A nanobody against the UPF0122 protein GX498_09090

The nanobody covered a largely helical surface of GX498_09090, a UPF0122 protein from Eubacteriales. This surface mixed leucines and aromatic side chains with polar and charged ones, and it extended to the end of the chain shown.

Target sequence: MIEDVVKKTLLFDFYGQLLTDKQRNIVEMYYGHDLSLSEISEQIGISRQGVYDTLKRAEATLEEYEDRLKLVDRFLQQKKILSDITSMLDEIINEGYDDIEDIKNRLKKIKIFIEKLD

Starting nanobody: QVQLVESGGGMVQPGGSLRLSCAASGFTDPYGTLHWVRRAPGKGPEWVSTIKTSTDKTSYADSVEGRFTISRDNAKNTLYLQMNSLKPEDTALYYCAKMRLRLKIPGLLQWGQGTQVTVSS

Backbone model:
């Protein structure tokens, strides 16, 4: 489960360089520096509504890029596969077993998960 | 800080060839995935090709498969895209992208500035 703020930050980390300079600056001020819409408005000299509209457009653009490219999704899938592999290894290391054939079968399963990595 | 610089773009006639380069400078992690992405005038980005550095396995968008070849040179920290049998539809700004980190949160995808490819008669 990904919180909305965490997801938006991740989209910006992946695609922020593809935004216009204005969009990127406003997104960074809002999410990176924790400035309010009013503070950003005063700093760059446009209305608070203009800042809000720019933020909404930038967020929609970042979501469109992810819809087209899926690079964040690909990254998260890789992290999950690695996490699953680590968990299976921890089970072998930390839990008791009596049979070397059982260990071999569990290692074969881990190899299948490794093949899912990019 | 890592910087990616694309080069090799230019104007070419249909049927021609170009080779794009993406040079990495600064400290870089040699592992991960590398991508080429393009953006045609007035359109959103389109994924073109990916190479996995651990296995050198490659993949391509249907629109370019058989015509484009992604490769890399680890010694030079350079990614390549060989583009053959170019079509007007391949006209776009071509970016390279690299996953900069392993096991860091959040993930970070680094982009170059892009190199323009124009295919016209």
């Amino acid at each position: 489960m990904i919180e909305d703020v965490v997801k938006k930050t991740l989209l910006f980390d992946f695609y922020g360089q593809l935004l216009t300079d204005k969009q990127r600056n406003i997104v960074e001020m809002y999410y990176g520096h924790d400035l309010s819409l009013s503070e950003i408005s005063e700093q760059i000299g446009i209305s608070r509504q203009g800042v809000y509209d720019t933020l909404k457009r930038a967020e929609a653009t970042l979501e469109e890029y992810e819809d087209r490219l899926k690079l964040v999704d690909r990254f998260l899938q890789q992290k999950k596969i690695l996490s699953d592999i680590t968990s299976m290894l921890d089970e072998i290391i930390n839990e008791g077993y009596d049979d070397i054939e059982d260990i071999k079968n569990r290692l074969k399963k881990i190899k299948i998960f490794i093949e899912k990595l990019d | 800080q890592v910087q990616l610089v694309e080069s090799g773009g230019g104007m070419v006639q249909p049927g021609g060839s170009l080779r794009l380069s993406c040079a990495a400078s600064g400290f870089t992690d040699p592992y991960g995935t590398l991508h080429w992405v393009r953006r045609a005038p007035g359109k959103g980005p389109e994924w073109v090709s990916t190479i996995k550095t651990s296995t050198d396995k490659t993949s391509y968008a249907d629109s370019v498969e058989g015509r484009f070849t992604i490769s890399r040179d680890n010694a030079k920290n350079t990614l390549y895209l060989q583009m053959n049998s170019l079509k007007p539809e391949d006209t776009a700004l071509y970016y390279c992208a690299k996953m900069r980190l392993r096991l860091k949160i959040p993930g970070l995808l680094q982009w170059g500035q892009g190199t323009q490819v124009t295919v016209s008669s």

Every structure here was modelled, and every binding outcome is a prediction drawn from such a model, not a measurement. Residues are numbered sequentially along each chain, without an antibody numbering scheme.

At the start, the binder's framework residues Val37, Pro45, Tyr95 and Trp111 lay against a patch that included target Leu18, Tyr65 and Leu69. CDR3 covered target Phe14, Leu71 and Phe75, while CDR2 reached target Leu117 and Asp118. Each design was made from, and compared with, the best one so far, called the parent.

1. P106F and L109N changed CDR3, where Pro106 had no lasting contact and Leu109 rested on target Phe14 and Leu71. All told, the variant was predicted to bind more weakly. It could not be placed reliably on the target. Putting a polar amide against hydrophobic partners was a plausible cause, although neither replacement was tested alone.

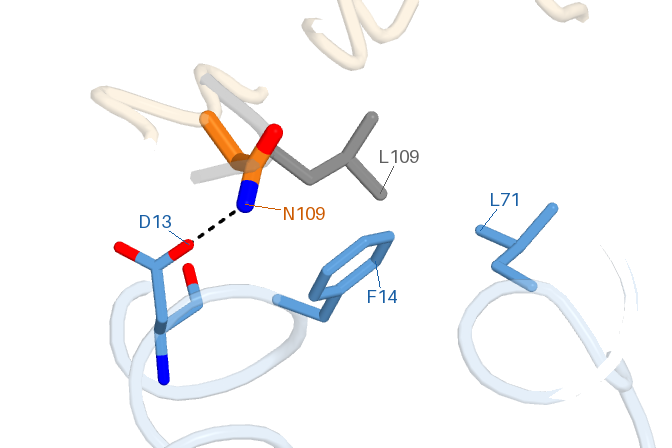
L109N beside target Asp13, Phe14 and Leu71, with the old side chain gray, the new one orange and target residues blue. The close-ups each come from a single predicted structure, whose polar contacts are dashed; the text follows the consensus of the predictions, so the two can differ.

2. R102D reversed the charge of a CDR3 residue with no persistent target contact. What it produced was far tighter predicted binding, and this design became the parent. Asp102 had no regular partner either, so contacts did not explain the gain. An acid may have been better suited to a loop lying near target Arg74 and Lys79.

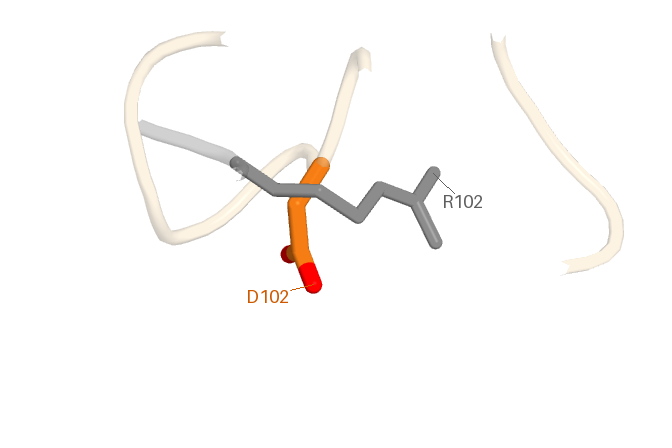
R102D, with no target residue near enough to draw.

3. M99P and L109A replaced two CDR3 residues: Met99, which lay on target Phe14, Arg74 and Phe75, and Leu109, on target Phe14 and Leu71. With both installed, the nanobody was predicted to be a far inferior binder. No dependable pose emerged. Both replacements removed hydrophobic reach, and proline may also have distorted the loop.

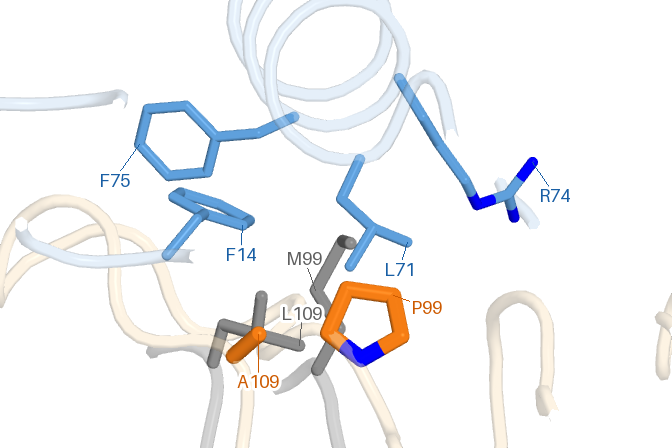
L109A and M99P with target Phe14, Leu71, Arg74 and Phe75.

4. S54I in CDR2 accompanied G107I and L109W in CDR3. Ser54 had grazed target Asp118, Gly107 had brushed target Phe75, and Leu109 had covered target Phe14 and Leu71. The resulting complex was expected to be less stable. Neither isoleucine held a contact, while Trp109 kept the leucine's partners. Binder His35 left target Leu71, and a backbone hydrogen bond to target Gln17 moved from binder Trp111 to Gly112, suggesting that the added bulk shifted the fit.

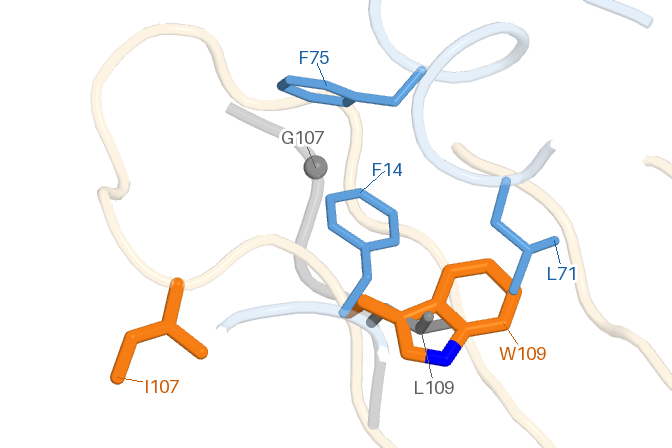
L109W and G107I with target Phe14, Leu71 and Phe75.

5. G107P and L109V altered the glycine beside target Phe75 and the leucine spanning target Phe14 and Leu71. When evaluated, the pair hurt predicted binding. Pro107 made no lasting contact, and Val109 reached only Phe14, probably being too short to span both partners.

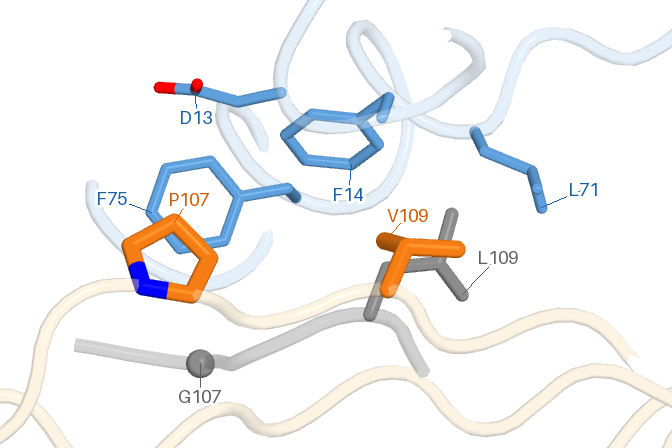
L109V and G107P with target Asp13, Phe14, Leu71 and Phe75.

6. K57E, M99V and L101F came together. Lys57 in CDR2 had no regular partner, Met99 met target Phe14, Arg74 and Phe75, and Leu101 in CDR3 skimmed target Gln78 and Leu82. Overall, this variant bound more weakly in the model. Phe101 settled against target Phe75, Gln78 and Leu82, but Val99 kept only Phe75, and binder Trp111 lost its backbone hydrogen bond to target Gln17. Those losses may have outweighed the new packing.

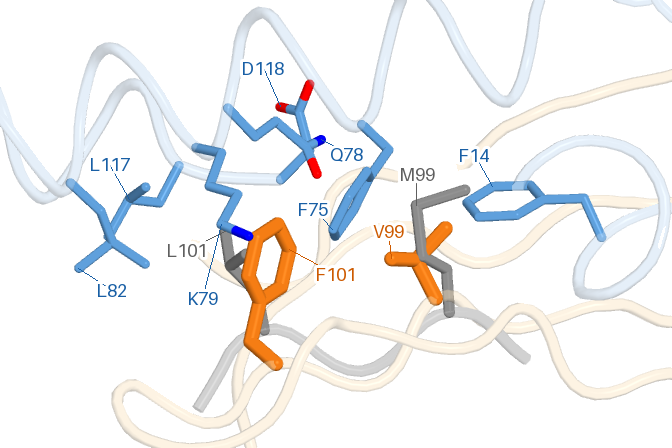
L101F and M99V amid target residues including Phe14, Phe75, Gln78 and Leu82.

7. M99V alone shortened the side chain lying across target Phe14, Arg74 and Phe75. It produced weaker computed binding. Val99 retained both rings but lost Arg74, and a new contact between binder Leu101 and target Lys79 did not compensate. Methionine's length and flexibility seemed to matter.

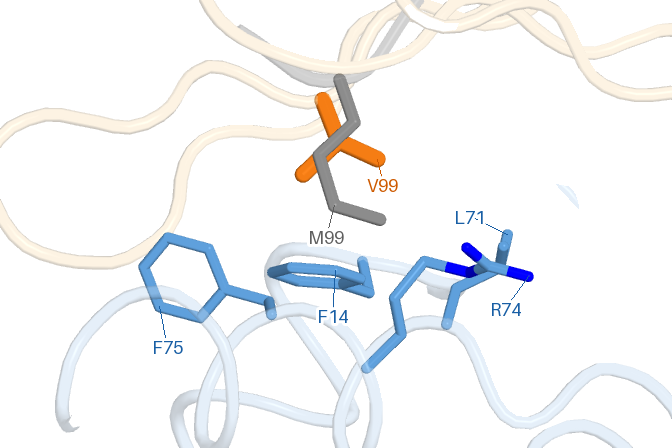
M99V with target Phe14, Leu71, Arg74 and Phe75.

8. T50Q and L101T replaced Thr50 in CDR2, in faint contact with target Arg74, and Leu101, just touching target Gln78 and Leu82. With these installed, the nanobody was modelled as an inferior binder. Gln50 hydrogen-bonded to Arg74, while Thr101 only grazed Leu82. A less hydrophobic residue at 101 may have cost more than the bond returned.

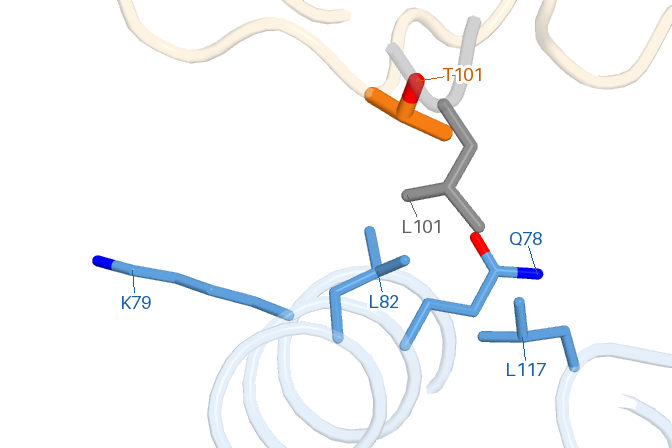
L101T with target Gln78, Lys79, Leu82 and Leu117.

9. G107P alone constrained CDR3 where glycine had brushed target Phe75. The complex was expected to be about as stable as before, and the parent was kept. Pro107 lightly touched target Asp13, while binder Lys57 gained contact with target Asp118 and binder Leu101 with target Phe75. This tolerance pointed to L109V as the likely liability in design 5.

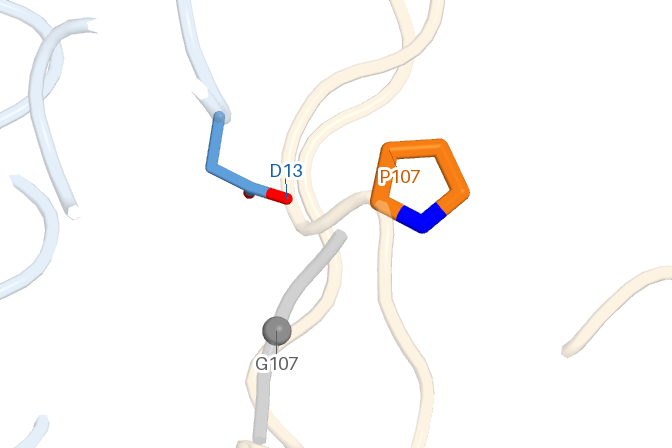
G107P near target Asp13, with the old binder laid onto the new pose.

10. T55M and L101F changed an unengaged CDR2 threonine and the leucine skimming target Gln78 and Leu82. On evaluation, they hurt modelled binding. Neither new side chain held a contact, and binder Met99 lost target Arg74. Phenylalanine had packed in design 6 but did not here, so its fit was perhaps unreliable, though T55M could also have contributed.

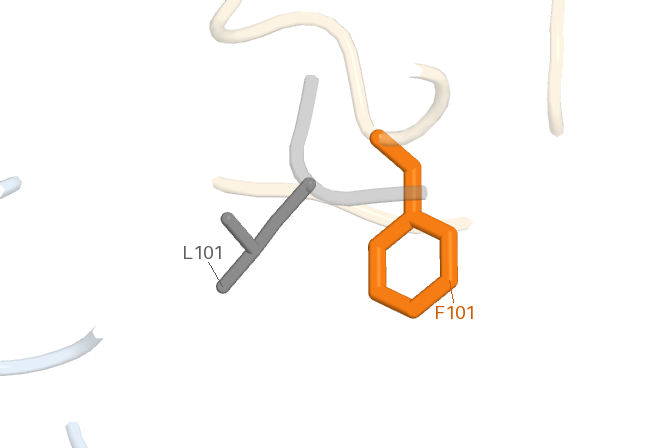
L101F, with the old binder laid onto the new pose and no target residue close enough to draw.

11. M99T put a small polar residue where methionine met target Phe14, Arg74 and Phe75. In all, the variant was predicted to bind more weakly. Thr99 kept only Phe14, again suggesting that this site called for a long nonpolar side chain.

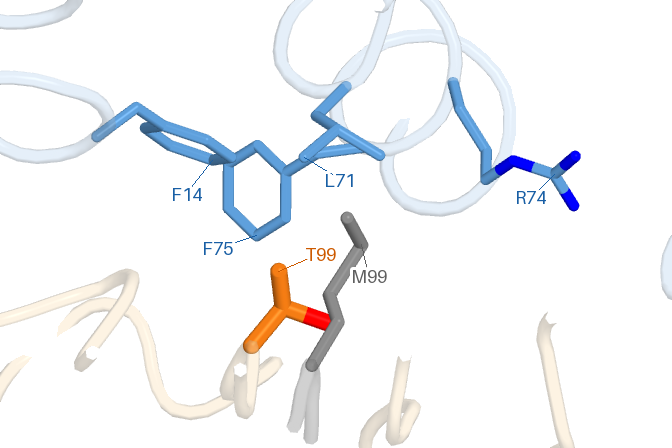
M99T with target Phe14, Leu71, Arg74 and Phe75.

12. S54D introduced an acid where serine grazed target Asp118. It left predicted binding essentially unaltered and was not carried forward. Asp54 had no lasting contact, but binder Lys57 formed a salt bridge with Asp118, possibly offsetting any repulsion between the acids.

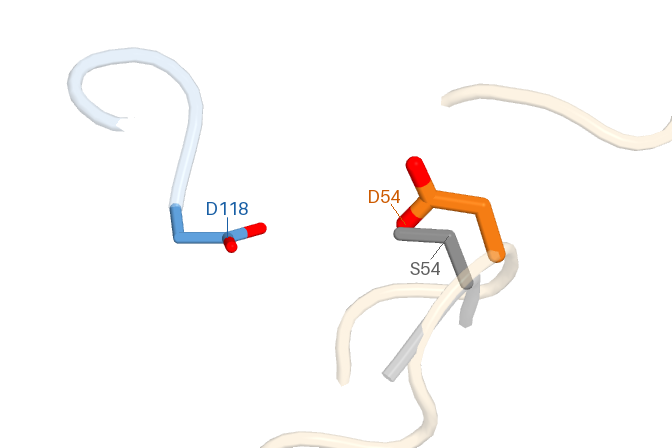
S54D with target Asp118.

13. H35D and S54R replaced His35 in CDR1, which rested on target Leu71, and Ser54, at the fringe of target Asp118. With both installed, the nanobody was predicted to be a superior binder, and it became the parent. Asp35 formed a salt bridge with target Arg74, and Arg54 formed one with Asp118. Binder Thr33 and Thr50 also gained hydrogen bonds to Arg74. Complementary charges probably explained the gain, though the share of each replacement was unresolved.

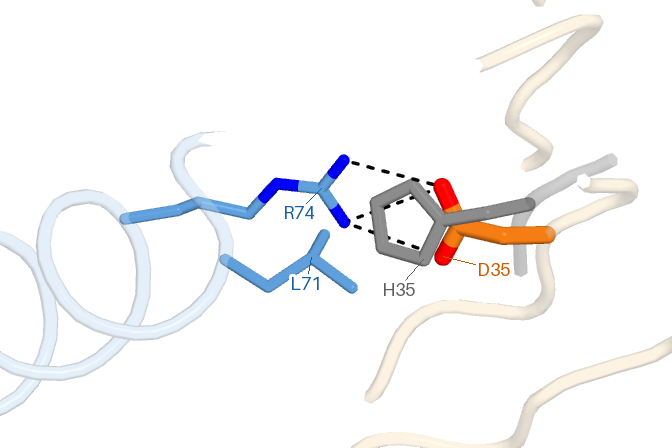
H35D with target Leu71 and Arg74.

14. L103Q exchanged a CDR3 leucine lying against target Lys79 for an amide. The modelled complex was about as stable as before, so the parent stayed. Gln103 held no contact, but binder Gly107 gained a backbone hydrogen bond to target Asp13, and binder Leu108 met target Phe14. The loop may have traded one foothold for others.

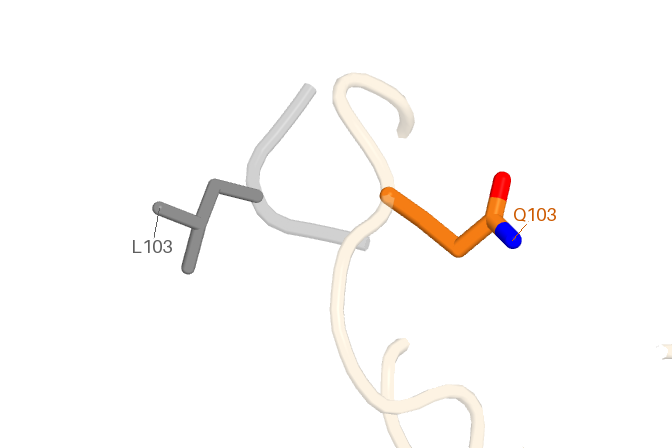
L103Q, with the old binder overlaid on the new pose and no target residue within drawing range.

15. T50Y, K52R and R100F were combined. Thr50 had hydrogen-bonded to target Arg74, Lys52 had bonded to the backbone of target Leu117 and Asp118, and Arg100 in CDR3 had grazed target Phe75. The set neither helped nor hurt predicted binding appreciably and was not kept. Tyr50 leaned on Arg74 without the hydrogen bond, Arg52 preserved the backbone bonds and added packing against Leu117, and Phe100 stayed marginal. These exchanges apparently balanced.

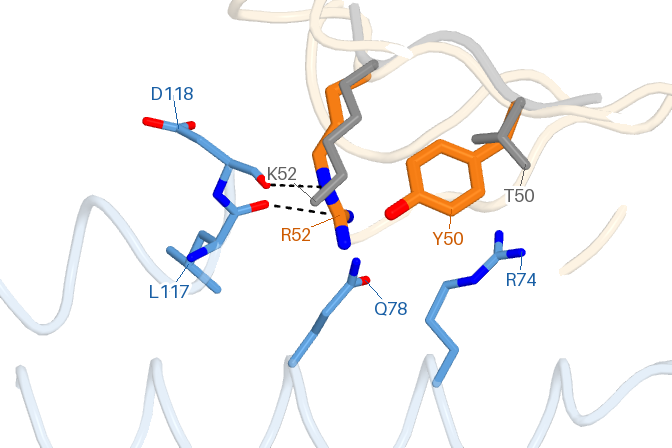
K52R and T50Y with target Arg74, Gln78, Leu117 and Asp118.

16. Y31D and L101I altered Tyr31 in CDR1, which brushed target Leu117, and Leu101, which in this parent sat against target Phe75, Gln78 and Leu82. All told, the variant was computed to bind much as the parent did, and it was set aside. Asp31 made no lasting contact, and Ile101 kept Gln78 and Leu82. Another aliphatic residue seemed acceptable at 101.

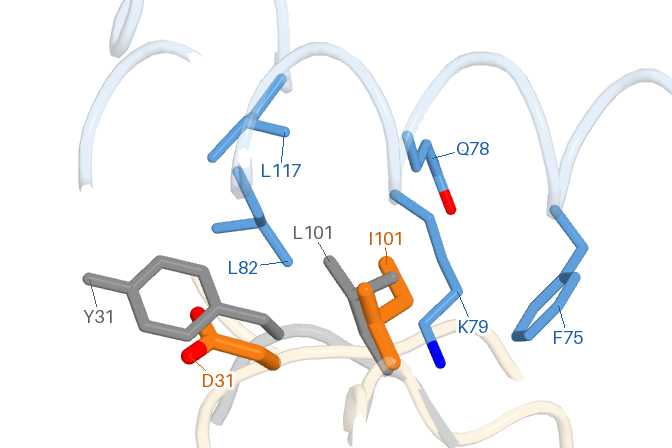
L101I and Y31D with target Phe75, Gln78, Lys79, Leu82 and Leu117.

17. T33D in CDR1 accompanied R100I and L101V. Thr33 had hydrogen-bonded to target Arg74, Arg100 had skimmed target Phe75, and Leu101 had covered target Phe75, Gln78 and Leu82. Together they produced tighter predicted binding, and this design became the parent. Asp33 formed a salt bridge with Arg74 and a hydrogen bond with Gln78. Val101 added target Lys79 to the leucine's partners, while Ile100 remained peripheral. Binder Leu103 gained target Ser83 and Thr86, although binder Lys52 lost its bond to the backbone of target Asp118 and binder Leu108 left Phe75. Charge pairing and a better-seated CDR3 could both have contributed.

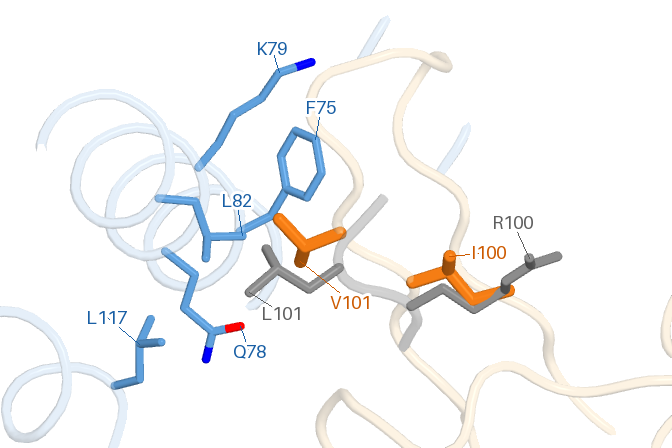
L101V and R100I with target Phe75, Gln78, Lys79, Leu82 and Leu117.

18. T55N replaced a CDR2 threonine that now lightly touched target Asp118. With it installed, the nanobody was predicted to be a roughly equivalent binder, and the parent was retained. Asn55 hydrogen-bonded to Asp118, perhaps gaining little over the bonds both could make with water.

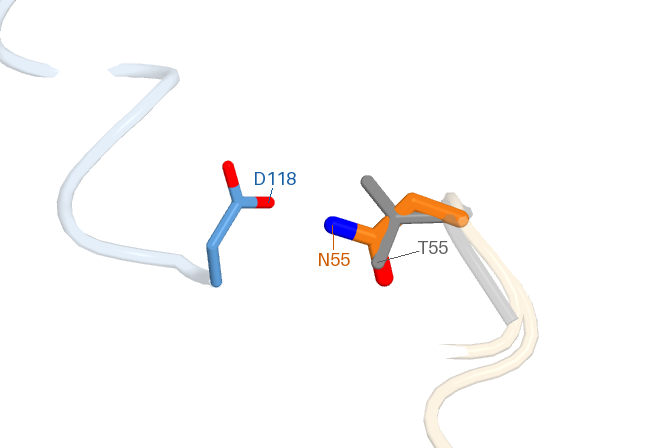
T55N with target Asp118.

19. D33Q and V101M changed the acid paired with target Arg74 and Gln78, and the valine set against target Phe75, Gln78, Lys79 and Leu82. With these replacements, the complex was expected to be less stable. Gln33 merely rested on Arg74, and Met101 missed Lys79. Binder Thr55 gained contact with target Asp118, but binder Lys52, Met99 and Leu103 lost packing against target Asp118, Arg74 and Ser83, respectively. The missing salt bridge was a likely cause, possibly compounded by the longer residue at 101.

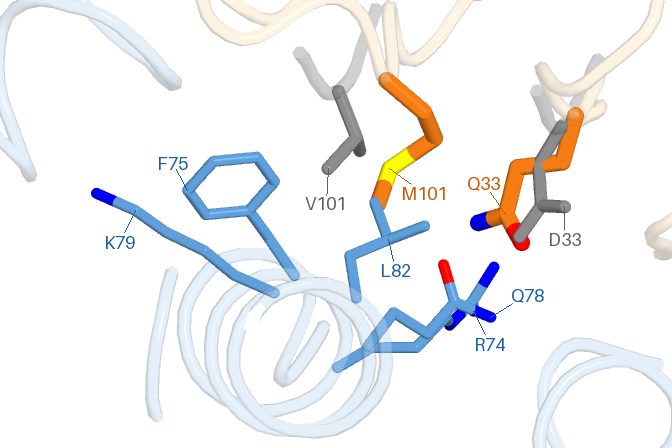
V101M and D33Q with target Arg74, Phe75, Gln78, Lys79 and Leu82.

Design 17 was the best overall, with a confidently modelled interface and far better predicted binding than the start. It carried T33D, H35D, S54R, R100I, L101V and R102D.

Final nanobody: QVQLVESGGGMVQPGGSLRLSCAASGFTDPYGDLDWVRRAPGKGPEWVSTIKTRTDKTSYADSVEGRFTISRDNAKNTLYLQMNSLKPEDTALYYCAKMIVDLKIPGLLQWGQGTQVTVSS

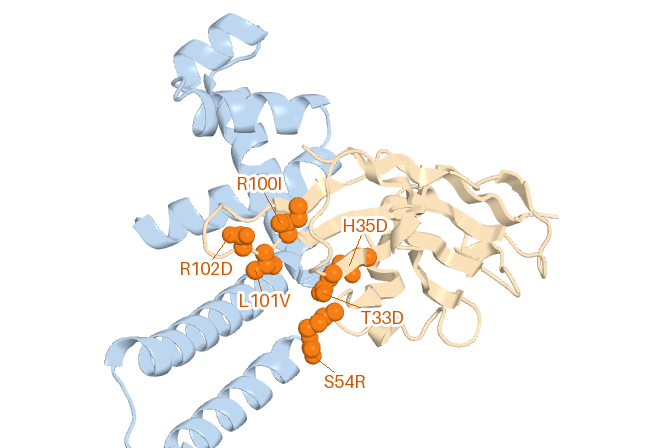
The whole final complex, with the target pale blue, the binder pale orange and side chains that differ from the start as orange spheres.

The predictions favored a hydrophobic contact surface bordered by matched charges. Binder Val37, Pro45, Tyr95 and Trp111 held the patch around target Leu18 and Leu69, though they were never varied. In CDR3, the preferred residues were a long, flexible Met99 across target Arg74 and Phe75, Leu109 between target Phe14 and Leu71, and a compact aliphatic residue at 101 facing target Gln78 and Leu82. The best design placed acids at binder positions 33 and 35 against target Arg74, and arginine at 54 against target Asp118, although each arrived alongside other replacements. Aspartate at binder position 102 was strongly favored over arginine despite lacking a direct partner.

The predictions argued against shortening binder Met99 and against designs that replaced Leu109 with smaller, polar or much bulkier residues. Combinations that removed the acid at 33, or put phenylalanine, threonine or methionine at 101, also fared worse. An added hydrogen bond or salt bridge to target Asp118 was not by itself enough to improve predicted binding.